# Tuning a minibinder against a DUF4259 protein

The surface this binder covers is mostly helical and rich in charge. An acidic stretch lies beside several arginines, with a tryptophan and a valine offering a nonpolar patch. It belongs to a DUF4259 domain-containing protein from a Planctomycetaceae bacterium, and our 87-residue minibinder meets it with helices 1 and 4.

The target sequence: MGRWGTEPWANDPAADWLDELFDATRLVERVDDALELDLHDDIDEIRIAAHLLCTLGEAGLWPHGHLRRQVWVATSRLEAALSFRVDTNANLIASIREQVDKLQSLLR

The starting binder: SRLEARLRELRGKIRFMQEYGPTPAQLDEVLNDFRALAREAGAEELIDAFERAVERASRSPERDDRALARLMSIFLDARSIFRRARQ

In silico complex, binder last:
């Protein structure tokens, strides 16, 4: 019976429960699917998937074997959106830039 | 459709390289697949960017996560164009 910290995830029962949740929901694959949507037509879905990934990644809840790869994909997709949307609403551009900055901070 | 099957297959090859690291043969294979798709779609102007992304991914003897994610992103952008060209 393994416990290695006091955080909610730092024990075998919690880790097993989370693994089962990710398996049952296919959340890793569903985030991949969303990040791979069309930048022109589906930016809202891409942005919320990137936000979910970033939030759970910061909290230490995202499967470690997938986190870095998906964060790089999310970063690349949102950076492409910034290049694509140079004449879009300035507040939206700033918000997307903020997402990129947060995602990049996870990669350090 | 045949286009969608080829797009899924190419996406899968890139994903495999992200998971397990690329080999030169795998990079050559995805480059040739992309060239064929771009030529058939009349979108040959997209080949240069993909070639450069493959070249960047090939320069590291180890997995370069950023380069592979950029390769995937360029593929995904091109995929949208290939789908529209069919319409």
């Amino acid at each position: 019976m393994g416990r290695w910290g006091t955080e909610p995830w730092a024990n075998d029962p919690a880790a097993d429960w989370l693994d089962e949740l990710f398996d049952a929901t296919r959340l890793v694959e569903r985030v991949d699917d969303a990040l791979e949507l069309d930048l022109h037509d589906d930016i809202d879905e891409i942005r919320i998937a990137a936000h979910l990934l970033c939030t759970l990644g910061e909290a230490g809840l995202w499967p470690h074997g997938h986190l870095r790869r998906q964060v790089w994909v999310a970063t690349s997709r949102l950076e492409a959106a910034l290049s694509f949307r140079v004449d879009t609403n300035a507040n939206l551009i700033a918000s997307i830039r903020e997402q990129v900055d947060k995602l990049q901070s996870l990669l350090r | 459709s045949r286009l969608e099957a080829r797009l899924r297959e190419l996406r899968g090859k890139i994903r495999f390289m992200q998971e397990y690291g690329p080999t030169p043969a795998q990079l050559d294979e995805v480059l040739n697949d992309f060239r064929a798709l771009a030529r058939e779609a009349g979108a040959e102007e997209l080949i240069d960017a993909f070639e450069r992304a493959v070249e960047r991914a090939s320069r590291s003897p180890e997995r370069d996560d950023r380069a592979l994610a950029r390769l995937m992103s360029i593929f995904l952008d091109a995929r949208s164009i290939f789908r529209r060209a069919r319409q």

All structures and binding outcomes here are predictions from modeling, not measurements. Each round makes substitutions in the incumbent, the best binder so far. Residues belong to the binder unless marked as the target's.

## 1. What does Ala41Val do?

Ala41, in helix 2, has no steady contact with the target. With valine, predicted affinity rises, and this becomes the incumbent. Val41 makes no steady contact either, and Asp65 stops resting on target Trp72, so the contacts leave the gain unexplained.

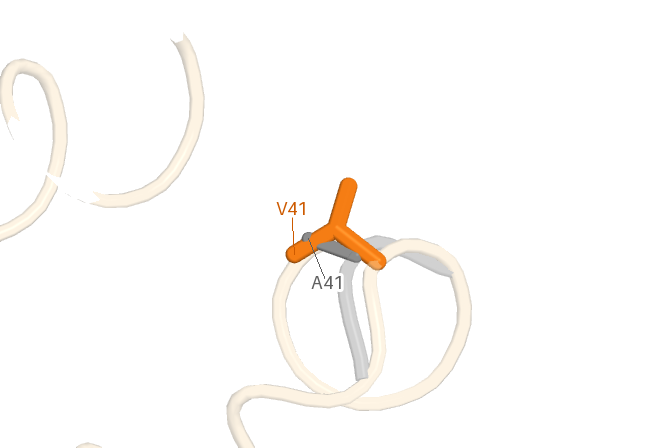
Ala41Val, with no target residue close enough to draw; close-ups show old side chains in gray, new ones in orange and target residues in blue. Each close-up shows one of several predicted models, with close polar atoms joined by dashes; only those that persist from model to model count as bonds in the text.

## 2. How does Leu76Tyr fare?

Leu76, in helix 4, lies against target Glu36 and Arg77. Tyrosine ranks far worse, with no reliable docked structure. Its hydroxyl-tipped ring may be too long or polar here.

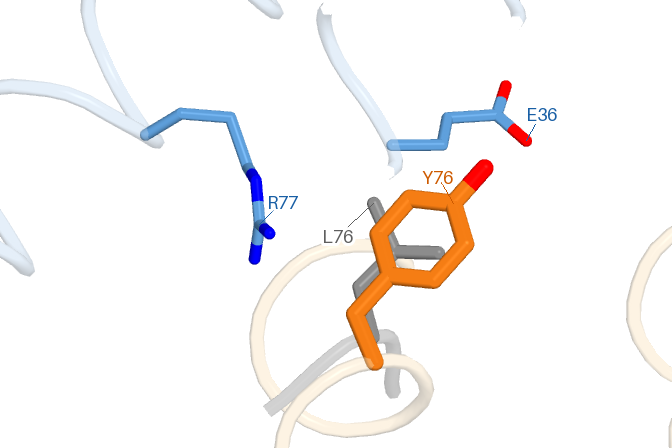
Leu76Tyr with target Glu36 and Arg77.

## 3. What comes of Arg11Trp/Arg66His/Asp77His?

Arg11, in helix 1, forms a salt bridge with target Glu36. In helix 4, Arg66 leans on target Trp72 and Asp77 pairs with target Arg77. Predicted affinity falls sharply, and the binder's placement becomes uncertain. Lost charge pairing is a plausible cause, though no substitution can be singled out.

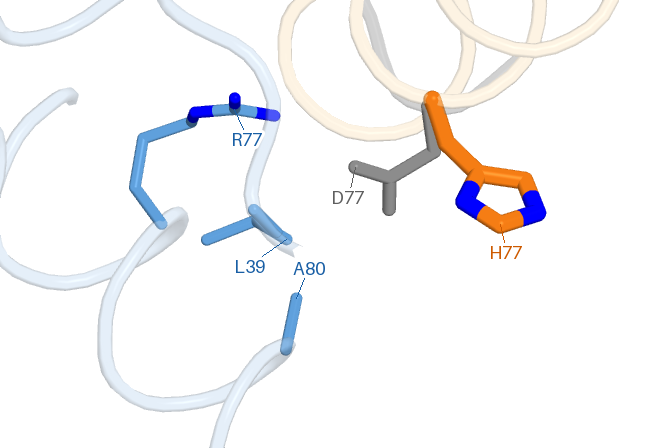
Asp77His with target Leu39, Arg77 and Ala80.

## 4. What happens with Arg15His?

Arg15, in helix 1, bridges to target Asp32 and lies along target Arg69 despite their like charges. Histidine is predicted to diminish binding. It only grazes both residues, probably because it is shorter and mostly uncharged.

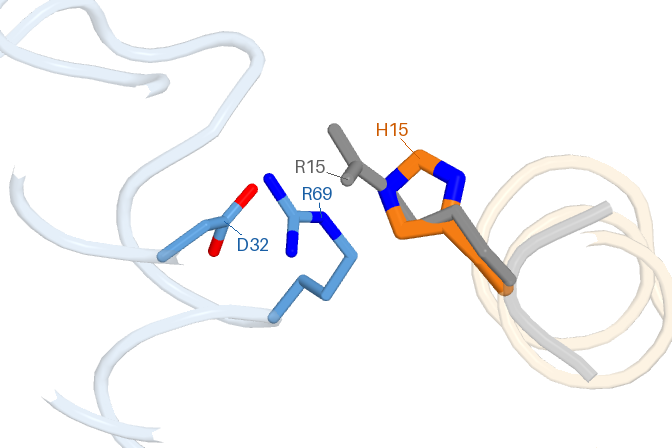
Arg15His with target Asp32 and Arg69.

## 5. How does Arg15Gln/Arg84Met compare?

Arg15 pairs with target Asp32, and Arg84, late in helix 4, with target Asp38 and Asp41. The variant is predicted to bind far worse and has no dependable pose. Neutralizing both arginines presumably weakens attraction to the acidic stretch.

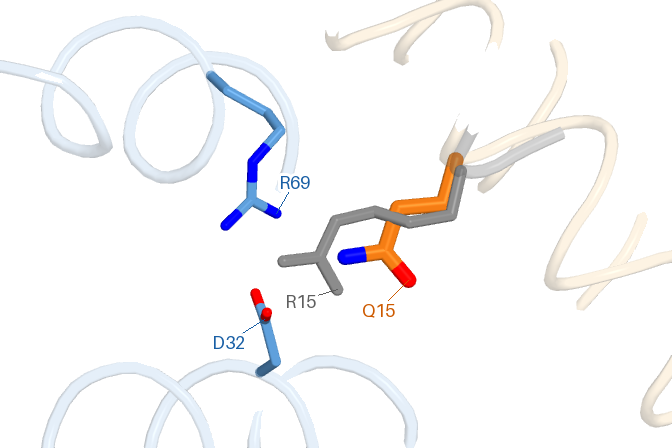
Arg15Gln with target Asp32 and Arg69.

## 6. What about Arg15Asp/Arg66Phe/Leu76Gln?

Arg15 bridges to target Asp32, Arg66 touches target Trp72, and Leu76 meets target Glu36 and Arg77. Predicted affinity is much lower, with no convincing complex. Asp15 could repel target Asp32, but the other substitutions may also matter.

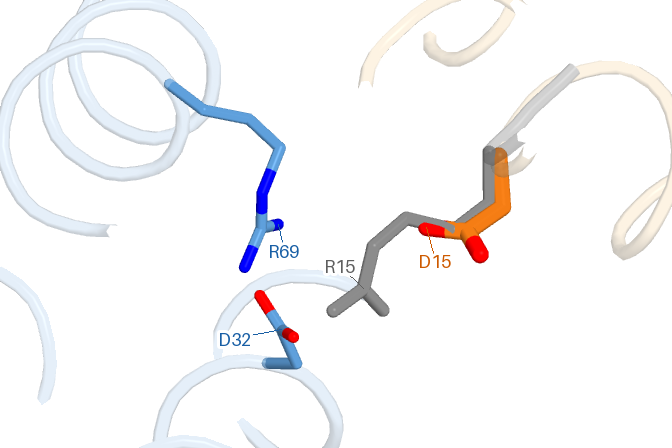
Arg15Asp with target Asp32 and Arg69.

## 7. What does Arg11Glu do?

This reverses the charge of the residue paired with target Glu36. It ranks far worse, and no trustworthy pose emerges. Acid facing acid likely turns attraction into repulsion.

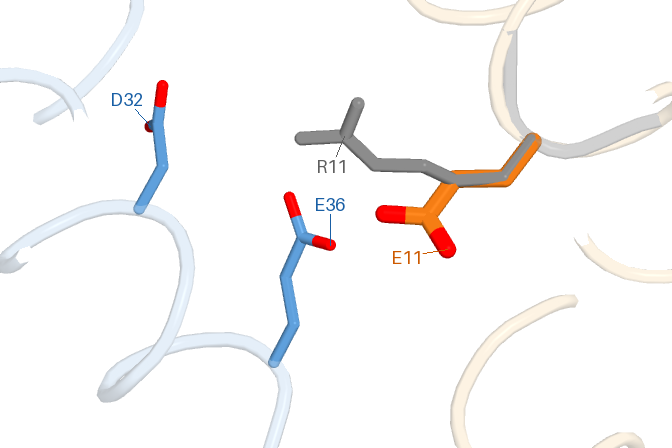
Arg11Glu with target Asp32 and Glu36.

## 8. What comes of Asp65Glu/Arg66Glu/Leu76Phe?

Asp65, in helix 4, pairs with target Arg68. Arg66 rests on target Trp72, and Leu76 against target Glu36 and Arg77. Predicted affinity is essentially unchanged, so the incumbent stays.

Glu65 keeps the salt bridge and adds packing and a hydrogen bond with target Trp72, while Phe76 keeps leucine's partners. Glu66 still touches the tryptophan but sits near the like-charged target Glu79, so gains and costs may cancel.

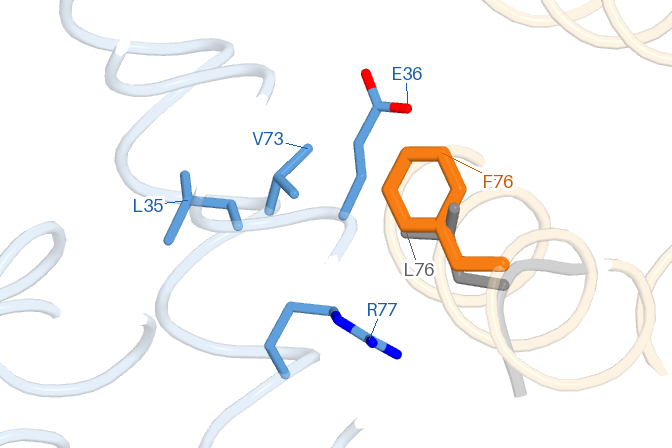
Leu76Phe with target Leu35, Glu36, Val73 and Arg77.

## 9. How does Asp65Glu fare alone?

Asp65's only steady partner is target Arg68. Glutamate is predicted to boost binding and is carried forward. The extra methylene apparently lets it hold that salt bridge while lying against target Trp72 and hydrogen bonding to it.

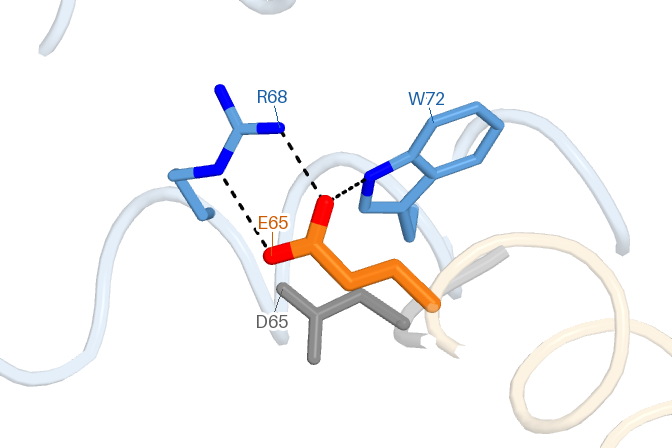
Asp65Glu with target Arg68 and Trp72.

## 10. What happens with Glu65Leu?

Glu65 engages target Arg68 and Trp72. With leucine, predicted affinity falls steeply and the docking is unreliable. A hydrocarbon side chain offers neither salt bridge nor hydrogen bond, which suggests that packing alone is insufficient here.

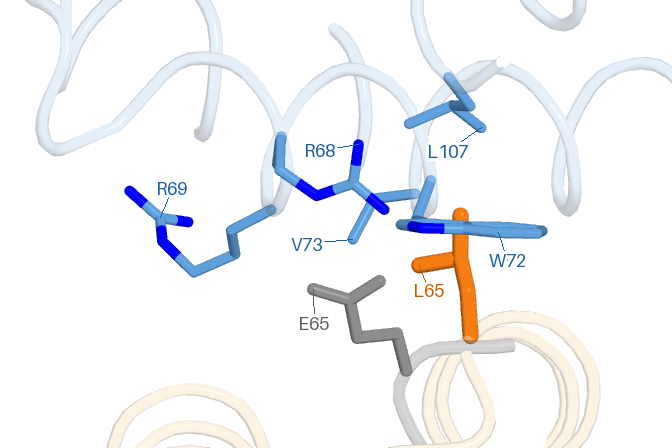
Glu65Leu with target Arg68, Arg69 and Trp72.

## 11. How does Asp77Glu compare?

Asp77 forms a salt bridge with target Arg77. The longer acid ranks about the same and is not kept. It preserves the bridge and reaches target Leu39, so charge seems to matter more than length.

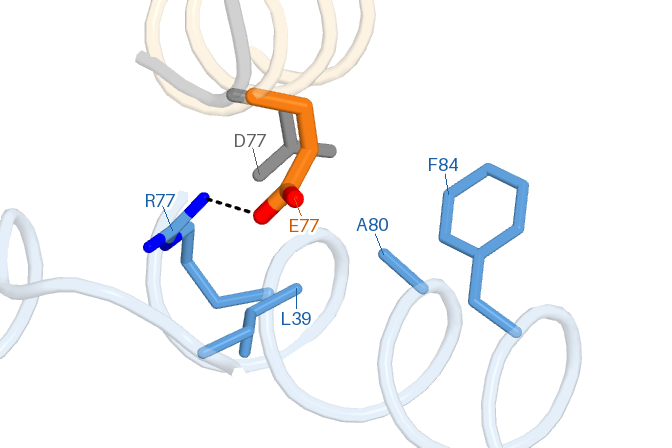
Asp77Glu with target Leu39, Arg77, Ala80 and Phe84.

## 12. What about Ser73His/Arg79Leu?

In helix 4, Ser73 brushes target Ser76, Arg77 and Ala80, while Arg79 hydrogen bonds to the backbone of target Glu36. The pair is predicted to bind much worse, with no settled pose. Histidine may crowd the interface, and leucine cannot supply arginine's hydrogen bond; either could be responsible.

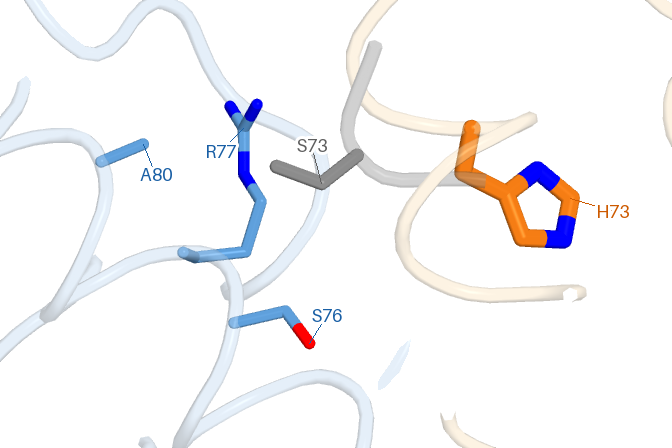
Ser73His with target Ser76, Arg77 and Ala80.

## 13. What does Leu76Phe do alone?

Leu76 sits against target Glu36 and Arg77. Predicted affinity holds about level, and leucine stays.

Phe76 keeps both partners. Ser73 gains hydrogen bonds to target Arg77 and Arg66 pairs with target Glu79, but Arg79 loses its bond to the target backbone. Since this ring is tolerated, tyrosine's hydroxyl looks like the problem in round 2.

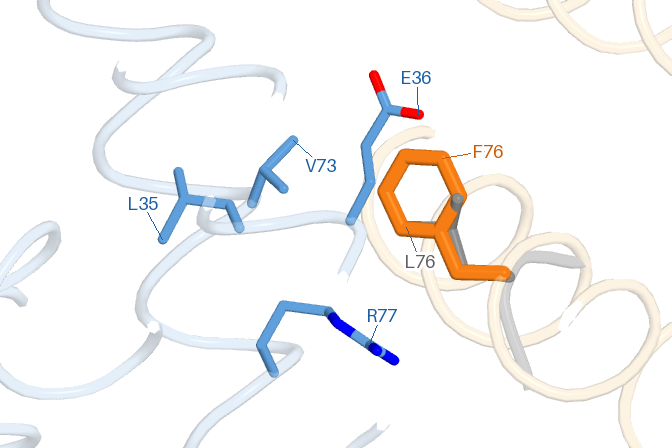
Leu76Phe with target Leu35, Glu36, Val73 and Arg77.

## 14. How does Asp77Pro fare?

Asp77 pairs with target Arg77 from within helix 4. Proline ranks far worse, leaving the binding mode unresolved. It removes the charge and probably distorts the helix too.

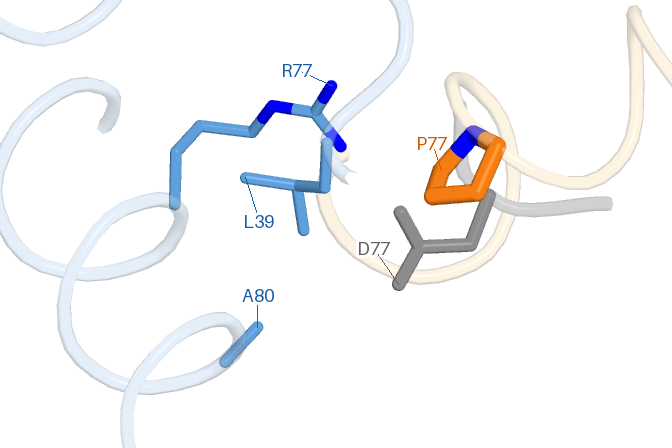
Asp77Pro with target Leu39, Arg77 and Ala80.

## 15. What happens with Ala69Arg?

Ala69, in helix 4, nestles against target Trp72 and Val73. Arginine is predicted to diminish binding greatly, and no credible pose results. A long, charged side chain likely cannot fit this close, nonpolar contact.

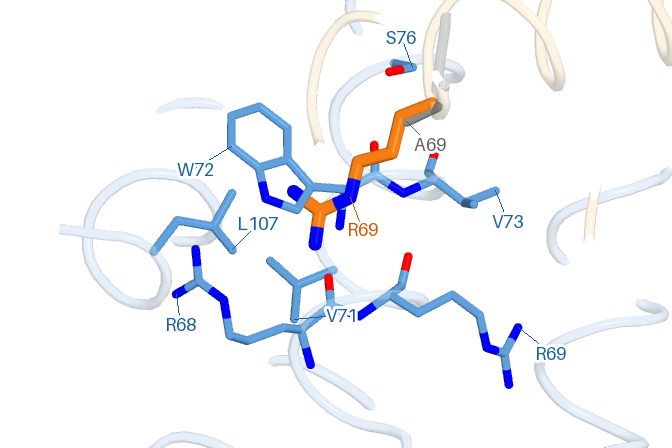
Ala69Arg with target residues including Arg68, Arg69, Trp72 and Val73.

## 16. What comes of Arg11Lys/Asp77Ser?

Arg11 pairs with target Glu36, and Asp77 with target Arg77. Predicted affinity is lower. Lys11 keeps its salt bridge and adds packing, whereas Ser77 only skims target Leu39 and Arg77, making the missing acid the likelier cause.

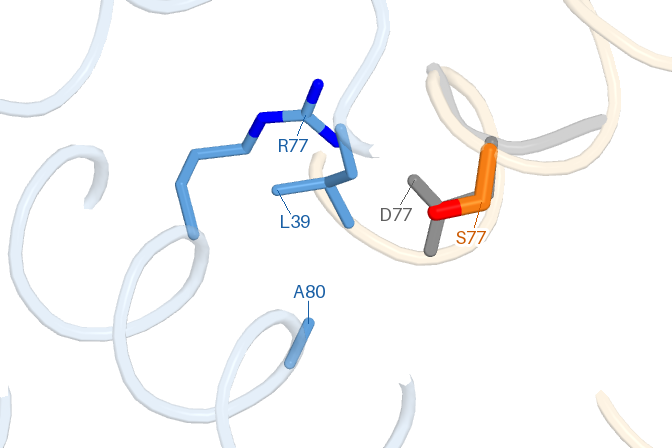
Asp77Ser with target Leu39, Arg77 and Ala80.

## 17. What about Glu65Val/Arg66His?

Both original residues touch target Trp72, and Glu65 also bridges to target Arg68. The variant ranks far worse and cannot be placed with confidence. Losing the acid would fit round 10, though histidine may contribute.

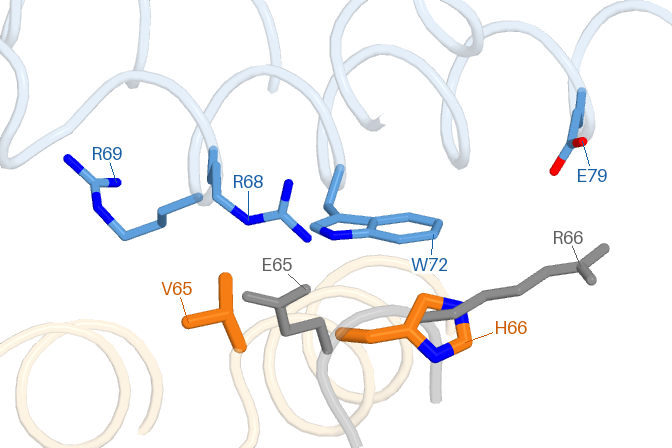
Glu65Val/Arg66His with target Arg68, Arg69, Trp72 and Glu79.

## 18. How does Arg11Lys/Arg70Gln compare?

Arg11 bridges to target Glu36, while Arg70, in helix 4, hardly reaches target Ser76. Predicted affinity rises, and both substitutions join the incumbent.

Lys11 keeps the bridge and also lies against target Glu36, while Gln70 remains peripheral. Added packing or less positive charge near the target's arginines could help, but neither substitution is tested alone.

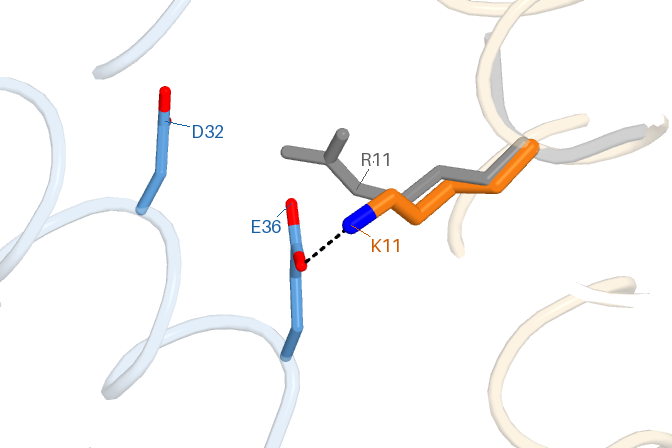
Arg11Lys with target Asp32 and Glu36.

## 19. What does Glu19Asp/Leu76Phe/Arg86Gln do?

Glu19, in helix 1, grazes target Arg69. Leu76 rests on target Glu36 and Arg77, and Arg86, at the end of helix 4, has no steady partner. The variant is predicted to bind better, and all three are kept.

Asp19 forms a salt bridge with target Arg69, Phe76 keeps leucine's partners, and Gln86 makes no steady contact. Ser73 gains hydrogen bonds to target Arg77, and Arg79 trades its backbone bond for a salt bridge with target Glu36. Lys11 loses its packing, and Ser80 its hydrogen bond to target Asp38. Phe76 alone made little difference earlier, so Asp19 is an appealing but unproven explanation.

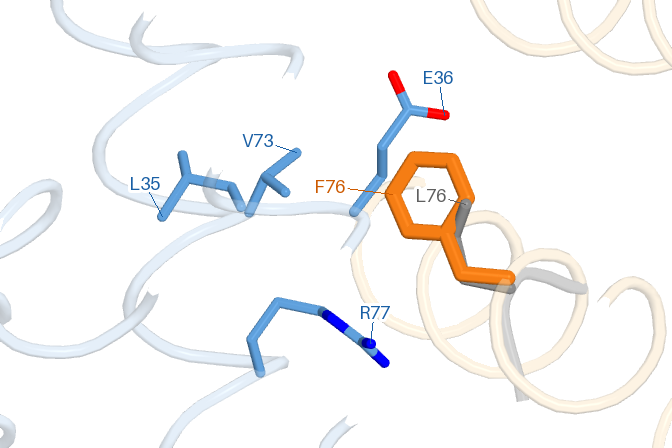
Leu76Phe with target Leu35, Glu36, Val73 and Arg77.

## What this target wants

The best design overall carries Arg11Lys/Glu19Asp/Ala41Val/Asp65Glu/Arg70Gln/Leu76Phe/Arg86Gln. It has a confidently modeled interface and is predicted to bind far better than the start.

Its sequence: SRLEARLRELKGKIRFMQDYGPTPAQLDEVLNDFRALAREVGAEELIDAFERAVERASRSPERDERALAQLMSIFFDARSIFRRAQQ

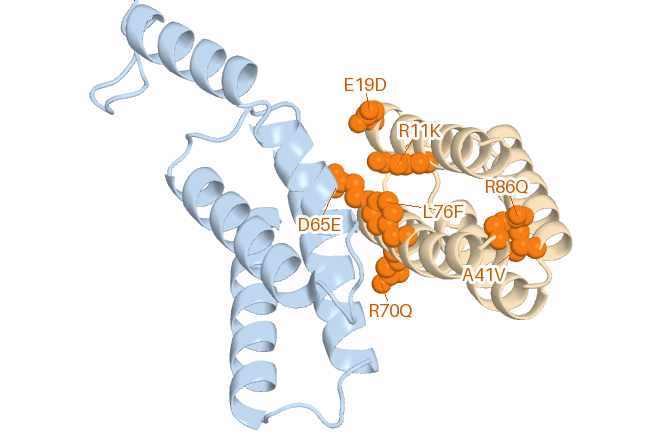
The final complex, with the target in pale blue, the binder in pale orange and side chains that differ from the start as orange spheres.

The predictions favor matching the target's charges. Facing target Glu36 and Asp32, they call for lysine or arginine at binder position 11 and arginine at 15, with Arg79 also reaching target Glu36. Facing the target's arginines, they favor acids: glutamate at 65 for target Arg68 and nearby Trp72, aspartate or glutamate at 77 for target Arg77, and possibly aspartate at 19 for target Arg69.

Among these charge pairs, the models prefer a small residue at 69, such as alanine against target Trp72 and Val73, and leucine or phenylalanine at 76. They disfavor reversing or removing the paired charges, as well as arginine at 69, tyrosine at 76 and proline at 77.